Client: Which surface of the target, a Streptomyces serine/threonine protein kinase or one domain of it, does this minibinder cover?

Target: MGTWKGAGPGSPAGDGIVNARTSKVTVTVTLHAADRGEIVGRQVSHVTEDGTGRDLGCTETLSLRETHGTSMVFEAVSSAPTAPSADVVCVRGNLYTLAKTGADTLTLGNEGSQTTGSPSRLARSS

Starting binder: QEIIPAGGIPEEYLIIIAMAILRERYGRPVSLEEVKKALRDGEVTYDELIEALEEYKDNKKVRKALKLVKKARRRQ

Backbone model:
């Protein structure tokens, strides 16, 4: 199905659930064909912490939970630090709503993600 | 019941863990305000928090959150 990427502003004021100040968030979602209940892809987040440069991002394995027309609900069935040396805990179980909003565009709904300031629009990169 | 101490801010992973519990229970994303309300109202129990936090106990902040919740449970 493909790879989509987006970038967001992070939390420069440190006002997210995780209190770190961050200035860059990139998200890459890679998806393949799957049935409900199967692994459908992977989401890689990179999150730059101000002052330290540490990557606070999480890499999540996604299962396909539901489909409805052009939208899908994914569950992050596992989550681990993108940078293993970072002292960050990545909590699994986030739910993502993805909608195909153009030939090469996905809209990502990620309310409740521990990553503040993630992109809501992803563009196809391959 | 109130898990968040008066005048205190809960450990960040306590909030994140409660959010994960409620997402699974409701089958949909939940807002931070919903999570805070559920914690204040006791909709998320001490035992549920402890069980979920145990998965991540290798992290120091998670161990701190575990101690807080276990202490609160003992006073119940």
């Amino acid at each position: 199905m493909g790879t989509w990427k987006g970038a967001g502003p992070g939390s420069p004021a440190g006002d997210g659930i995780v209190n770190a100040r961050t200035s860059k968030v990139t998200v890459t979602v890679t998806l393949h064909a799957a049935d409900r209940g199967e692994i459908v892809g992977r989401q890689v987040s990179h999150v730059t912490e101000d002052g330290t440069g540490r990557d606070l991002g999480c890499t999540e394995t996604l299962s396909l939970r539901e489909t409805h027309g052009t939208s899908m609900v994914f569950e992050a069935v596992s989550s681990a630090p993108t940078a293993p040396s970072a002292d960050v805990v990545c909590v699994r179980g986030n739910l993502y709503t993805l909608a195909k909003t153009g030939a090469d565009t996905l809209t990502l709904g990620n309310e409740g993600s521990q990553t503040t300031g993630s992109p809501s629009r992803l563009a196809r990169s391959s | 019941q109130e898990i968040i101490p008066a005048g205190g801010i809960p450990e960040e992973y306590l909030i994140i863990i409660a959010m994960a519990i409620l997402r699974e229970r409701y089958g949909r994303p939940v807002s931070l305000e919903e999570v805070k309300k559920a914690l204040r109202d006791g909709e998320v129990t001490y035992d549920e928090l402890i069980e979920a936090l145990e998965e991540y106990k290798d992290n120091k902040k998670v161990r701190k959150a575990l101690k807080l919740v276990k202490k609160a449970r003992r006073r119940q």

Consultant: Mostly loops, around the target's Ile17 to Asn19, Asp87 to Arg92 and Gly112 to Gln114, plus a strand carrying Asn94. Structures and binding effects here are all computed from models, not measured. Each trial mutates the binder and is compared with the reference, the best design so far.

Client: What does E12Y+R23A do?

Consultant: Glu12 contacts the target's Val18 and Asn19, while Arg23 hydrogen-bonds to its Gly93, Asn94 and Gly112. The predicted loss is large, with no reliable binding arrangement. Removing those arginine bonds may contribute.

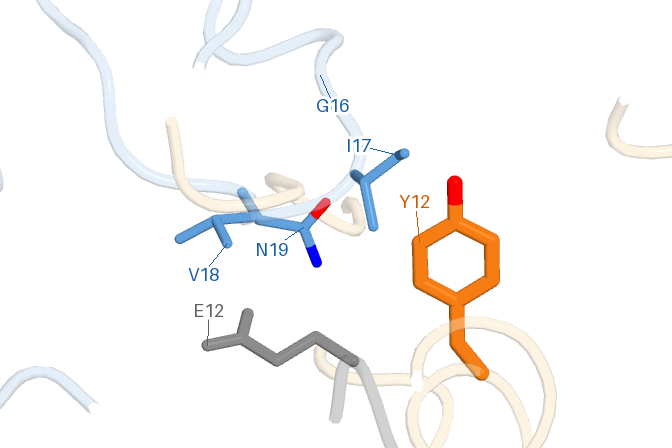
E12Y overlaid on the reference near target Val18 and Asn19, with old side chains gray, new ones orange and target residues blue. Dashes in these pictures mark polar contacts in a single prediction; the text counts only contacts that most of the models share.

Client: And M19R+A20M+R23A+L32Y?

Consultant: Met19 rests against the target's Ile17 and Gly112. Ala20 only grazes its Val91 and Arg92, Leu32 its Ile17, and Arg23 makes those hydrogen bonds. This outperforms in silico and becomes the reference. Met20 and Tyr32 turn the grazes into packing. Arg19 bonds to target Asn94 and Gly112, apparently taking over from Arg23 one helical turn away.

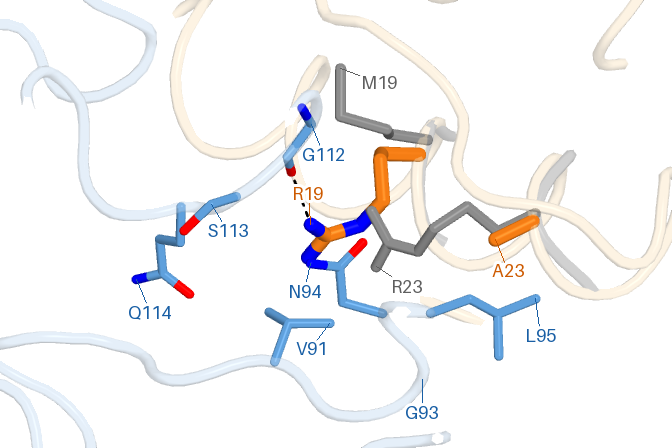
R23A and M19R near target Asn94 and Gly112.

Client: What about R19D+Y56A?

Consultant: Arg19 makes those new bonds. Tyr56, in helix 3, lies against the target's Val89 and Val91 and bonds to its Arg92 backbone. The predicted effect is strongly negative, with no dependable complex. Aspartate cannot donate arginine's hydrogen bonds, and alanine lacks the ring, so either could be responsible.

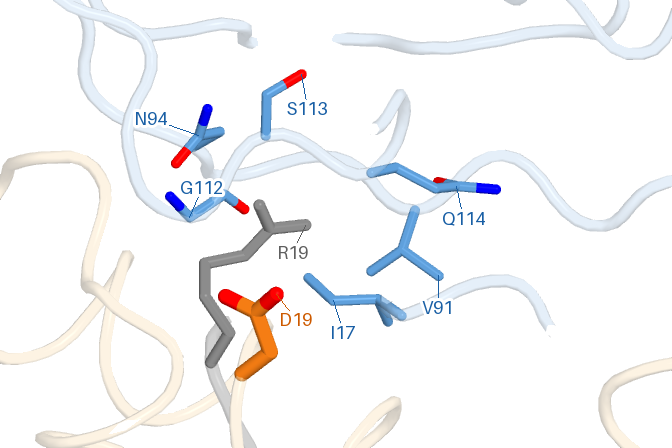
R19D overlaid on the reference near target Asn94 and Gly112.

Client: Y13H+I16V+P29E+Y56W?

Consultant: Tyr13 and Tyr56 cover the target's Val89, Ile16 its Ile17, Val91 and Gln114, and Pro29 its Leu95. The variant badly underperforms in silico, and its placement is uncertain. Four largely nonpolar contacts change together, obscuring the cause.

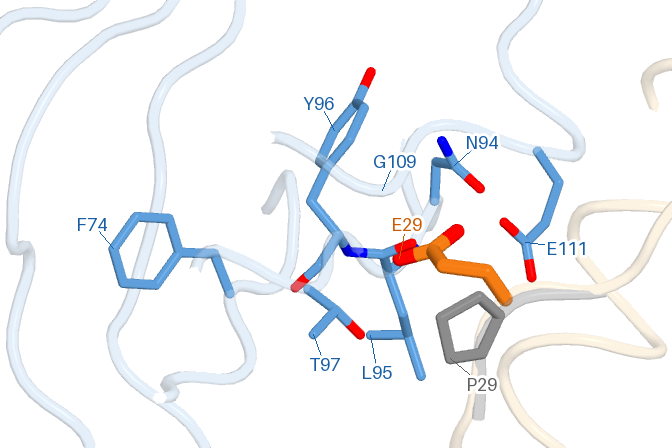
P29E overlaid on the reference near target Leu95 and Tyr96.

Client: Y13H+E55Q?

Consultant: Tyr13 sits on the target's Val89, and Glu55 forms a salt bridge with its Arg92. A large predicted loss follows, without a trustworthy interface. Glutamine gives up the charge, and histidine probably suits valine less well.

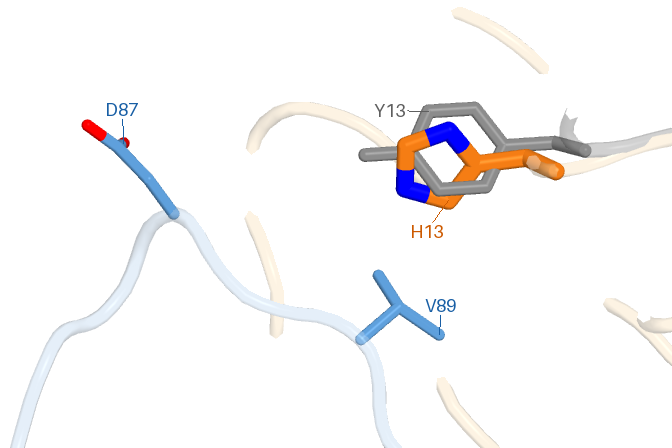
Y13H near target Asp87 and Val89.

Client: E12D+N59H?

Consultant: Glu12 touches the target's Ile17 and Val18 and bonds to Asn19; Asn59 bonds to its Asp87 and touches Val89. The prediction is essentially unchanged, so the reference stays. Asp12 keeps most contacts, and His59 retains the packing without the hydrogen bond, which seems dispensable here.

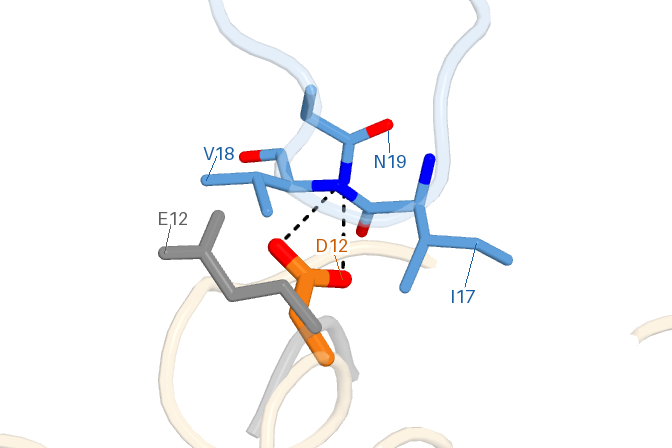
E12D near target Ile17, Val18 and Asn19.

Client: E12T+I15H?

Consultant: Glu12 holds that same target loop, and Ile15 leans on its Ile17. The predicted effect is negative. Thr12 scarcely reaches the loop and His15 makes no lasting contact, suggesting a looser hold on this edge.

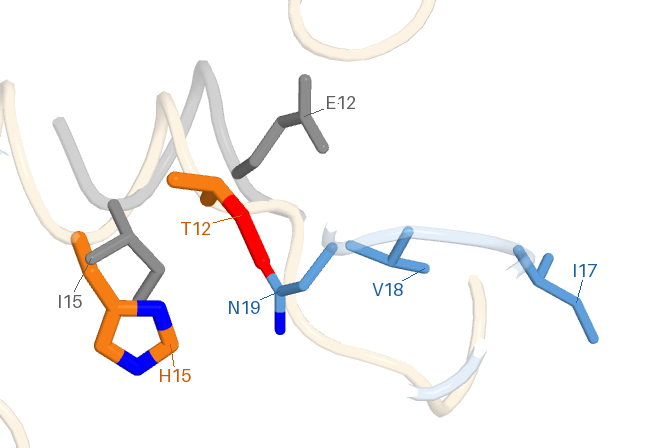
E12T and I15H near target Ile17, Val18 and Asn19.

Client: A23M+Y56H?

Consultant: Ala23 just brushes the target's Gly93 and Leu95, while Tyr56 spans its Val89 to Arg92. This underperforms in silico. Met23 reaches target Asn94, but His56 keeps only Val91, which the binder's Ile17 and Met20 stop packing against. Poorer cover of the valines may outweigh the added contact.

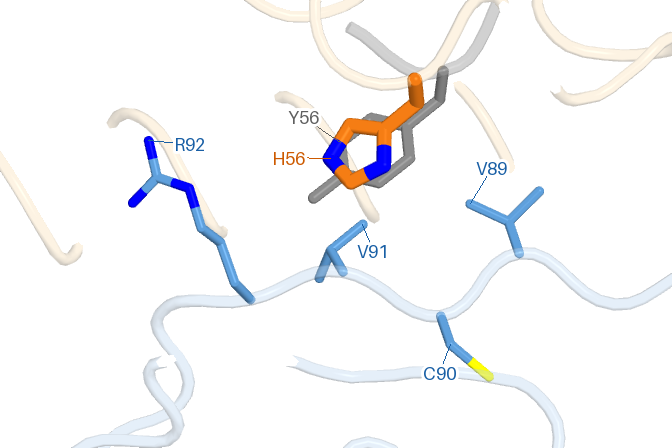
Y56H near target Val89, Val91 and Arg92.

Client: R28V+Y56M?

Consultant: Arg28 hardly meets the target's Leu95, whereas Tyr56 provides both packing and a hydrogen bond. The predicted loss is large, and no convincing complex emerges. Methionine lacks both ring and hydroxyl, making it the likelier cause.

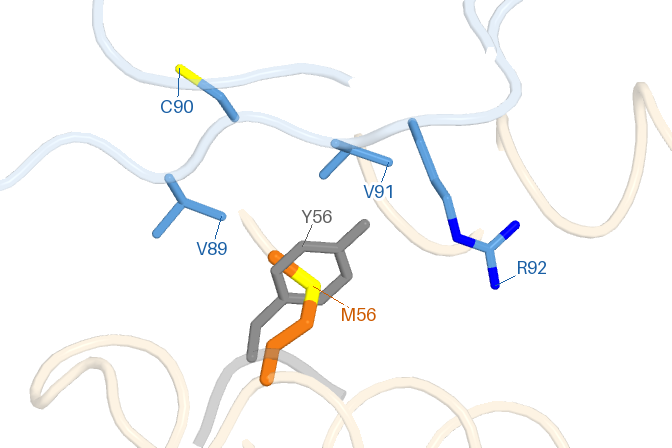
Y56M near target Val89, Val91 and Arg92.

Client: V30L+N59D?

Consultant: Val30 skims the target's Gly112, and Asn59 bonds to its Asp87. The predicted effect is sharply negative, leaving the binding geometry unresolved. Since histidine is tolerated at 59, repulsion between two aspartates is more plausible than the missing bond, though Leu30 may contribute.

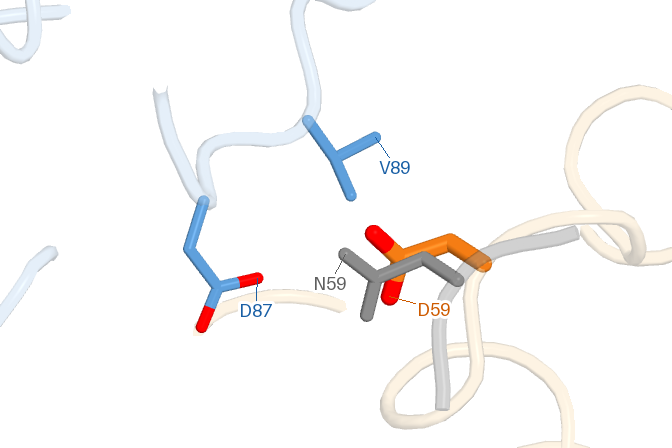
N59D near target Asp87 and Val89.

Client: V30Q+E55A?

Consultant: Val30 is marginal to the interface, and Glu55 pairs with the target's Arg92. This underperforms heavily in silico. Gln30 only grazes target Glu111, Ala55 loses contact, and Val62 leaves target Val89. The missing salt bridge is a likely factor.

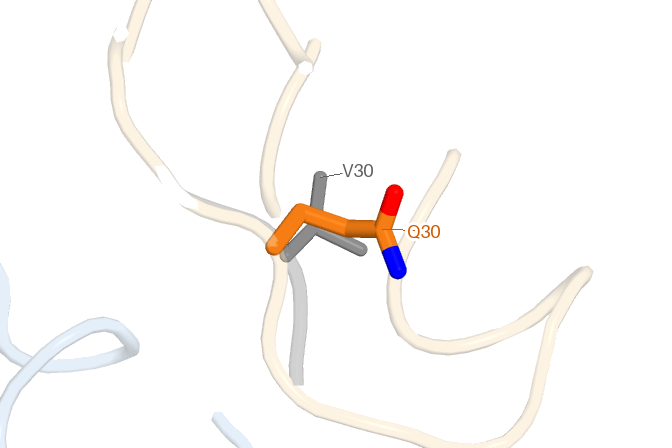
V30Q, with no target residue close enough to draw.

Client: R19E+Y32K?

Consultant: Arg19 bonds to the target's Asn94 and Gly112, and Tyr32 covers its Ile17. The result is a large predicted loss with no credible arrangement. An acid at 19 probably suits nearby backbone carbonyls poorly, and lysine removes an aromatic contact.

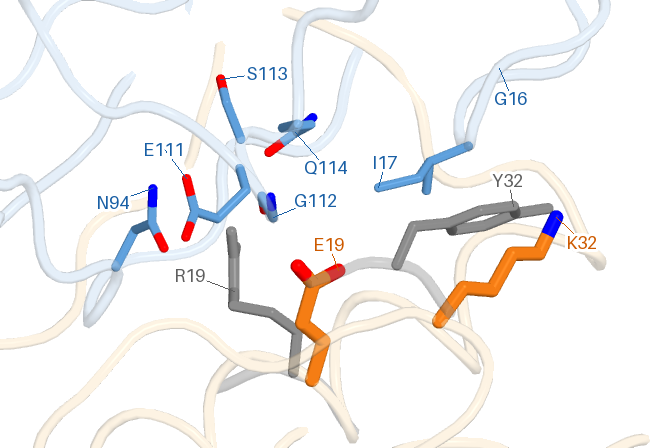
R19E and Y32K overlaid on the reference near target Ile17, Asn94 and Gly112.

Client: I16T+V30G?

Consultant: Ile16 nestles among the target's Ile17, Val91 and Gln114, while Val30 skims its Gly112. The predicted effect is strongly negative, and the interface cannot be placed reliably. Threonine brings polarity to a greasy patch, and glycine may loosen the binder's loop.

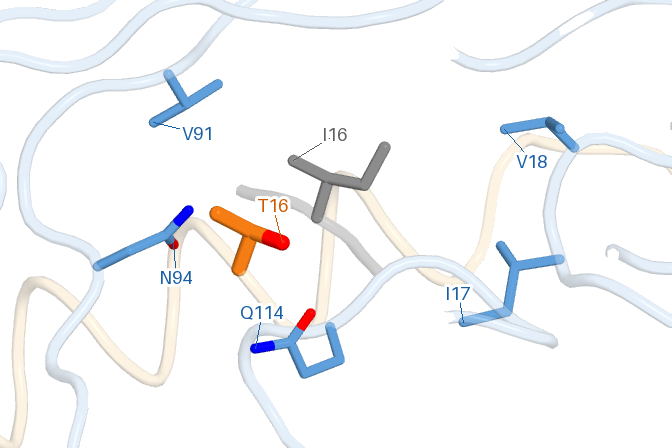
I16T near target Ile17, Val91 and Gln114.

Client: M20P+V30I?

Consultant: Met20 lies on the target's Val91 and Arg92, and Val30 remains peripheral. This is a predicted gain and the new reference. Pro20 fits against target Val91, Gly93 and Asn94, while Ile30 has no stable contact. Glu24 gains a salt bridge to target Arg65, and Pro29 reaches target Tyr96. Proline usually strains helices, but here it may reseat helix 1 favorably.

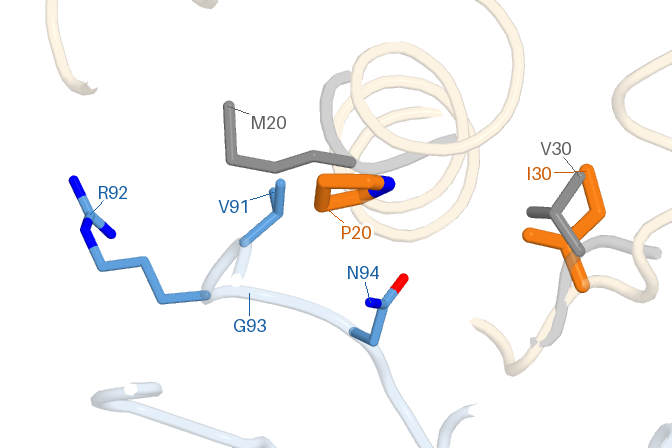
M20P and V30I, with target Val91 through Asn94.

Client: I16L+G27V+E55A+Y56L?

Consultant: Ile16 contacts the target's Val91, Gly27 grazes its Arg65 and Leu95, and Glu55 and Tyr56 hold its Val89 to Arg92 stretch. The predicted loss is large. The binder shifts: Leu16 moves to target Ile17 and Val89, Leu56 scarcely reaches Val91, and both salt bridges disappear. Helix 3 has probably lost its anchor.

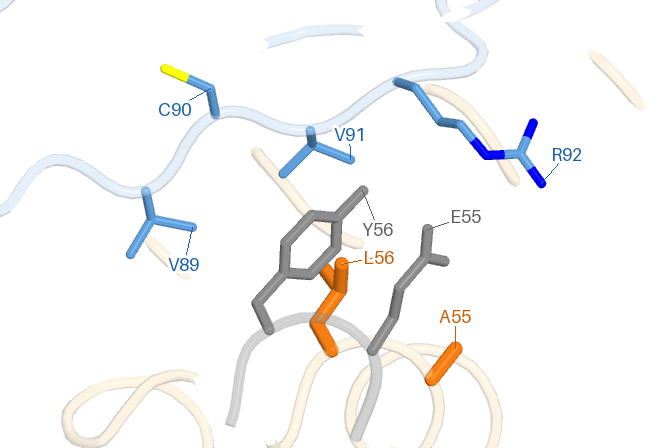
Y56L and E55A near target Val89, Val91 and Arg92.

Client: P10N+E12Y+E24R+Y32V?

Consultant: Pro10 has no regular contact. Glu12 meets the target's Val18 and Asn19, Glu24 its Arg65, and Tyr32 its Ile17 and Gln114. The predicted effect is about neutral, and the reference stays. Tyr12 spreads over target Ile17 to Asn19, and Val32 keeps Ile17. Added packing may offset the lost salt bridge and Arg24's approach to the like-charged target Arg92.

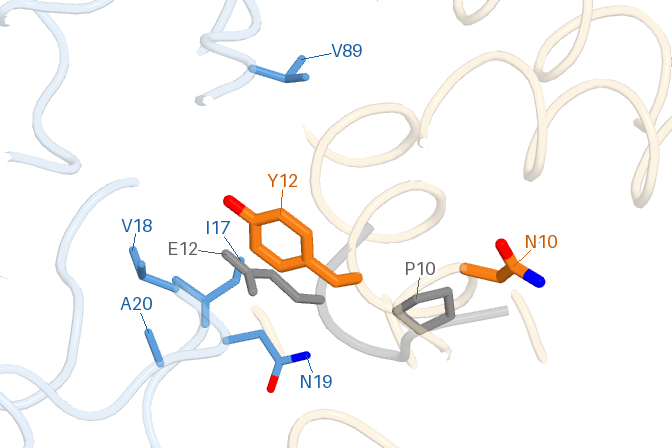
E12Y and P10N, with target Ile17, Val18 and Asn19.

Client: I15H+I16Y+R28F+P29V?

Consultant: Ile15 touches the target's Ile17, Ile16 its Val91, and Pro29 its Val73, Leu95 and Tyr96; Arg28 only brushes Leu95. This underperforms severely in silico, with no well-defined complex. Tyrosine may crowd position 16, but the cause cannot be isolated.

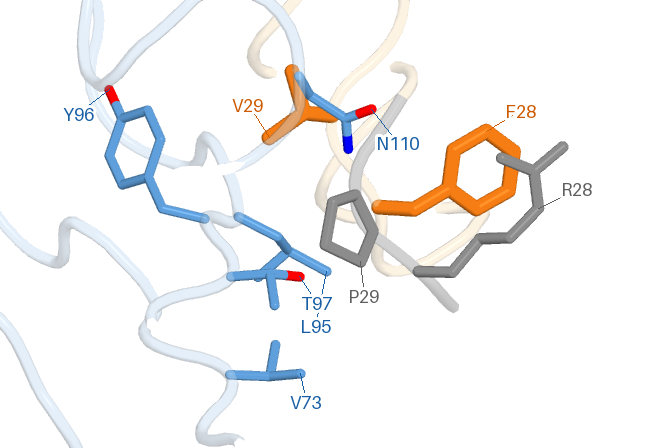
P29V and R28F overlaid on the reference near target Leu95 and Tyr96.

Client: E12R+E51A?

Consultant: Glu12 touches the target's Val18 and bonds to its Asn19 backbone, while Glu51 makes no consistent contact. The predicted effect is positive, making this the reference. Arg12 bonds to the target's Val18 backbone, Ile15 and Tyr32 gain packing on that valine, and Glu33 replaces Tyr32 on target Ile17. A closer fit there may explain it, although Ala51, still out of contact, could help indirectly.

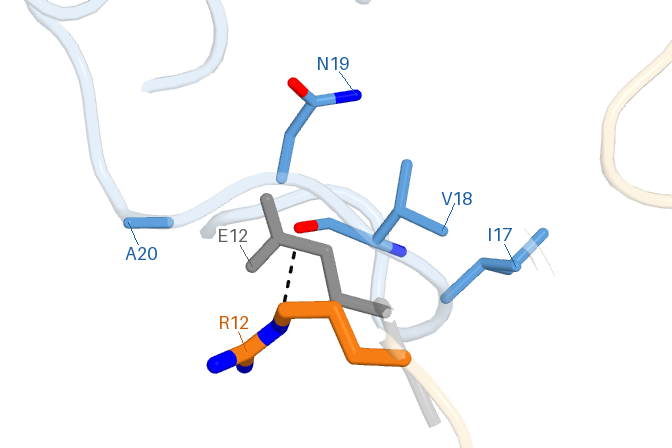
E12R near target Val18 and Asn19.

Client: Y26R+R75Q?

Consultant: Neither Tyr26 nor Arg75 engages the target. There is no clear predicted gain or loss, so the reference stays. Tyr32 regains target Ile17, but neither new side chain makes lasting contact, which probably explains the tie.

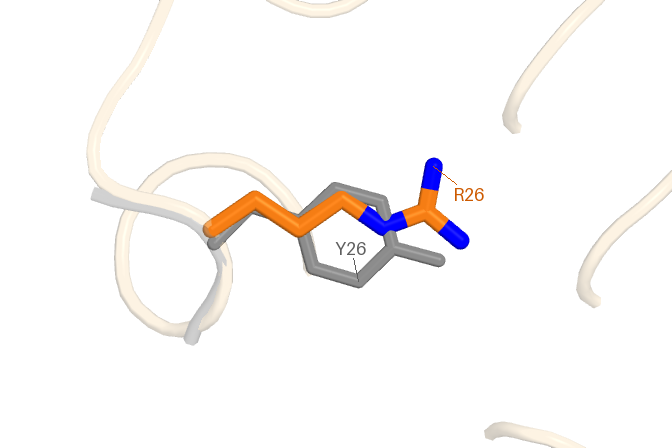
Y26R, with no target residue close enough to draw.

Client: Which design is best overall?

Consultant: The one carrying E12R+M19R+A20P+R23A+V30I+L32Y+E51A, a large predicted gain over the start, with a confidently modelled interface.

Final binder: QEIIPAGGIPERYLIIIARPILAERYGRPISYEEVKKALRDGEVTYDELIAALEEYKDNKKVRKALKLVKKARRRQ

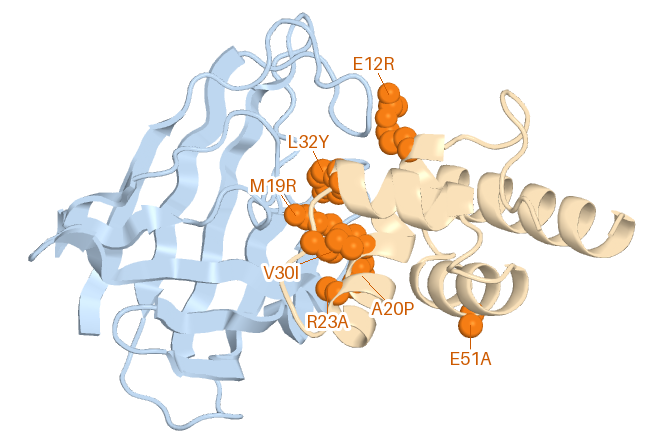
The final complex, with the target pale blue, the binder pale orange and side chains differing from the start as orange spheres.

Client: So what does this target want from a binder?

Consultant: The predictions favor nonpolar cover ringed by polar contacts, though combined mutations leave individual credit uncertain. Tyr13, Ile16, Tyr56 and Val62 cover the target's Val89 and Val91, while Ile15 and Tyr32 meet its Ile17 and Val18 loop. Compact Pro20 and Ala23, with Pro29, fit along its Gly93 to Tyr96 strand.

They also favor a long hydrogen-bond donor, Arg19, beside the target's Asn94 and Glu111 to Ser113 backbone, and an acid, Glu55, opposite its Arg92. Binder positions 12, 24 and 32 are more forgiving, with arginine, glutamate and tyrosine in the best design.

Avoid acids at binder position 19, an aspartate at 59 facing the target's Asp87, histidine at 13 or 15, and replacing Ile16, Glu55 or Tyr56. Every variant carrying one of those changes underperforms in silico.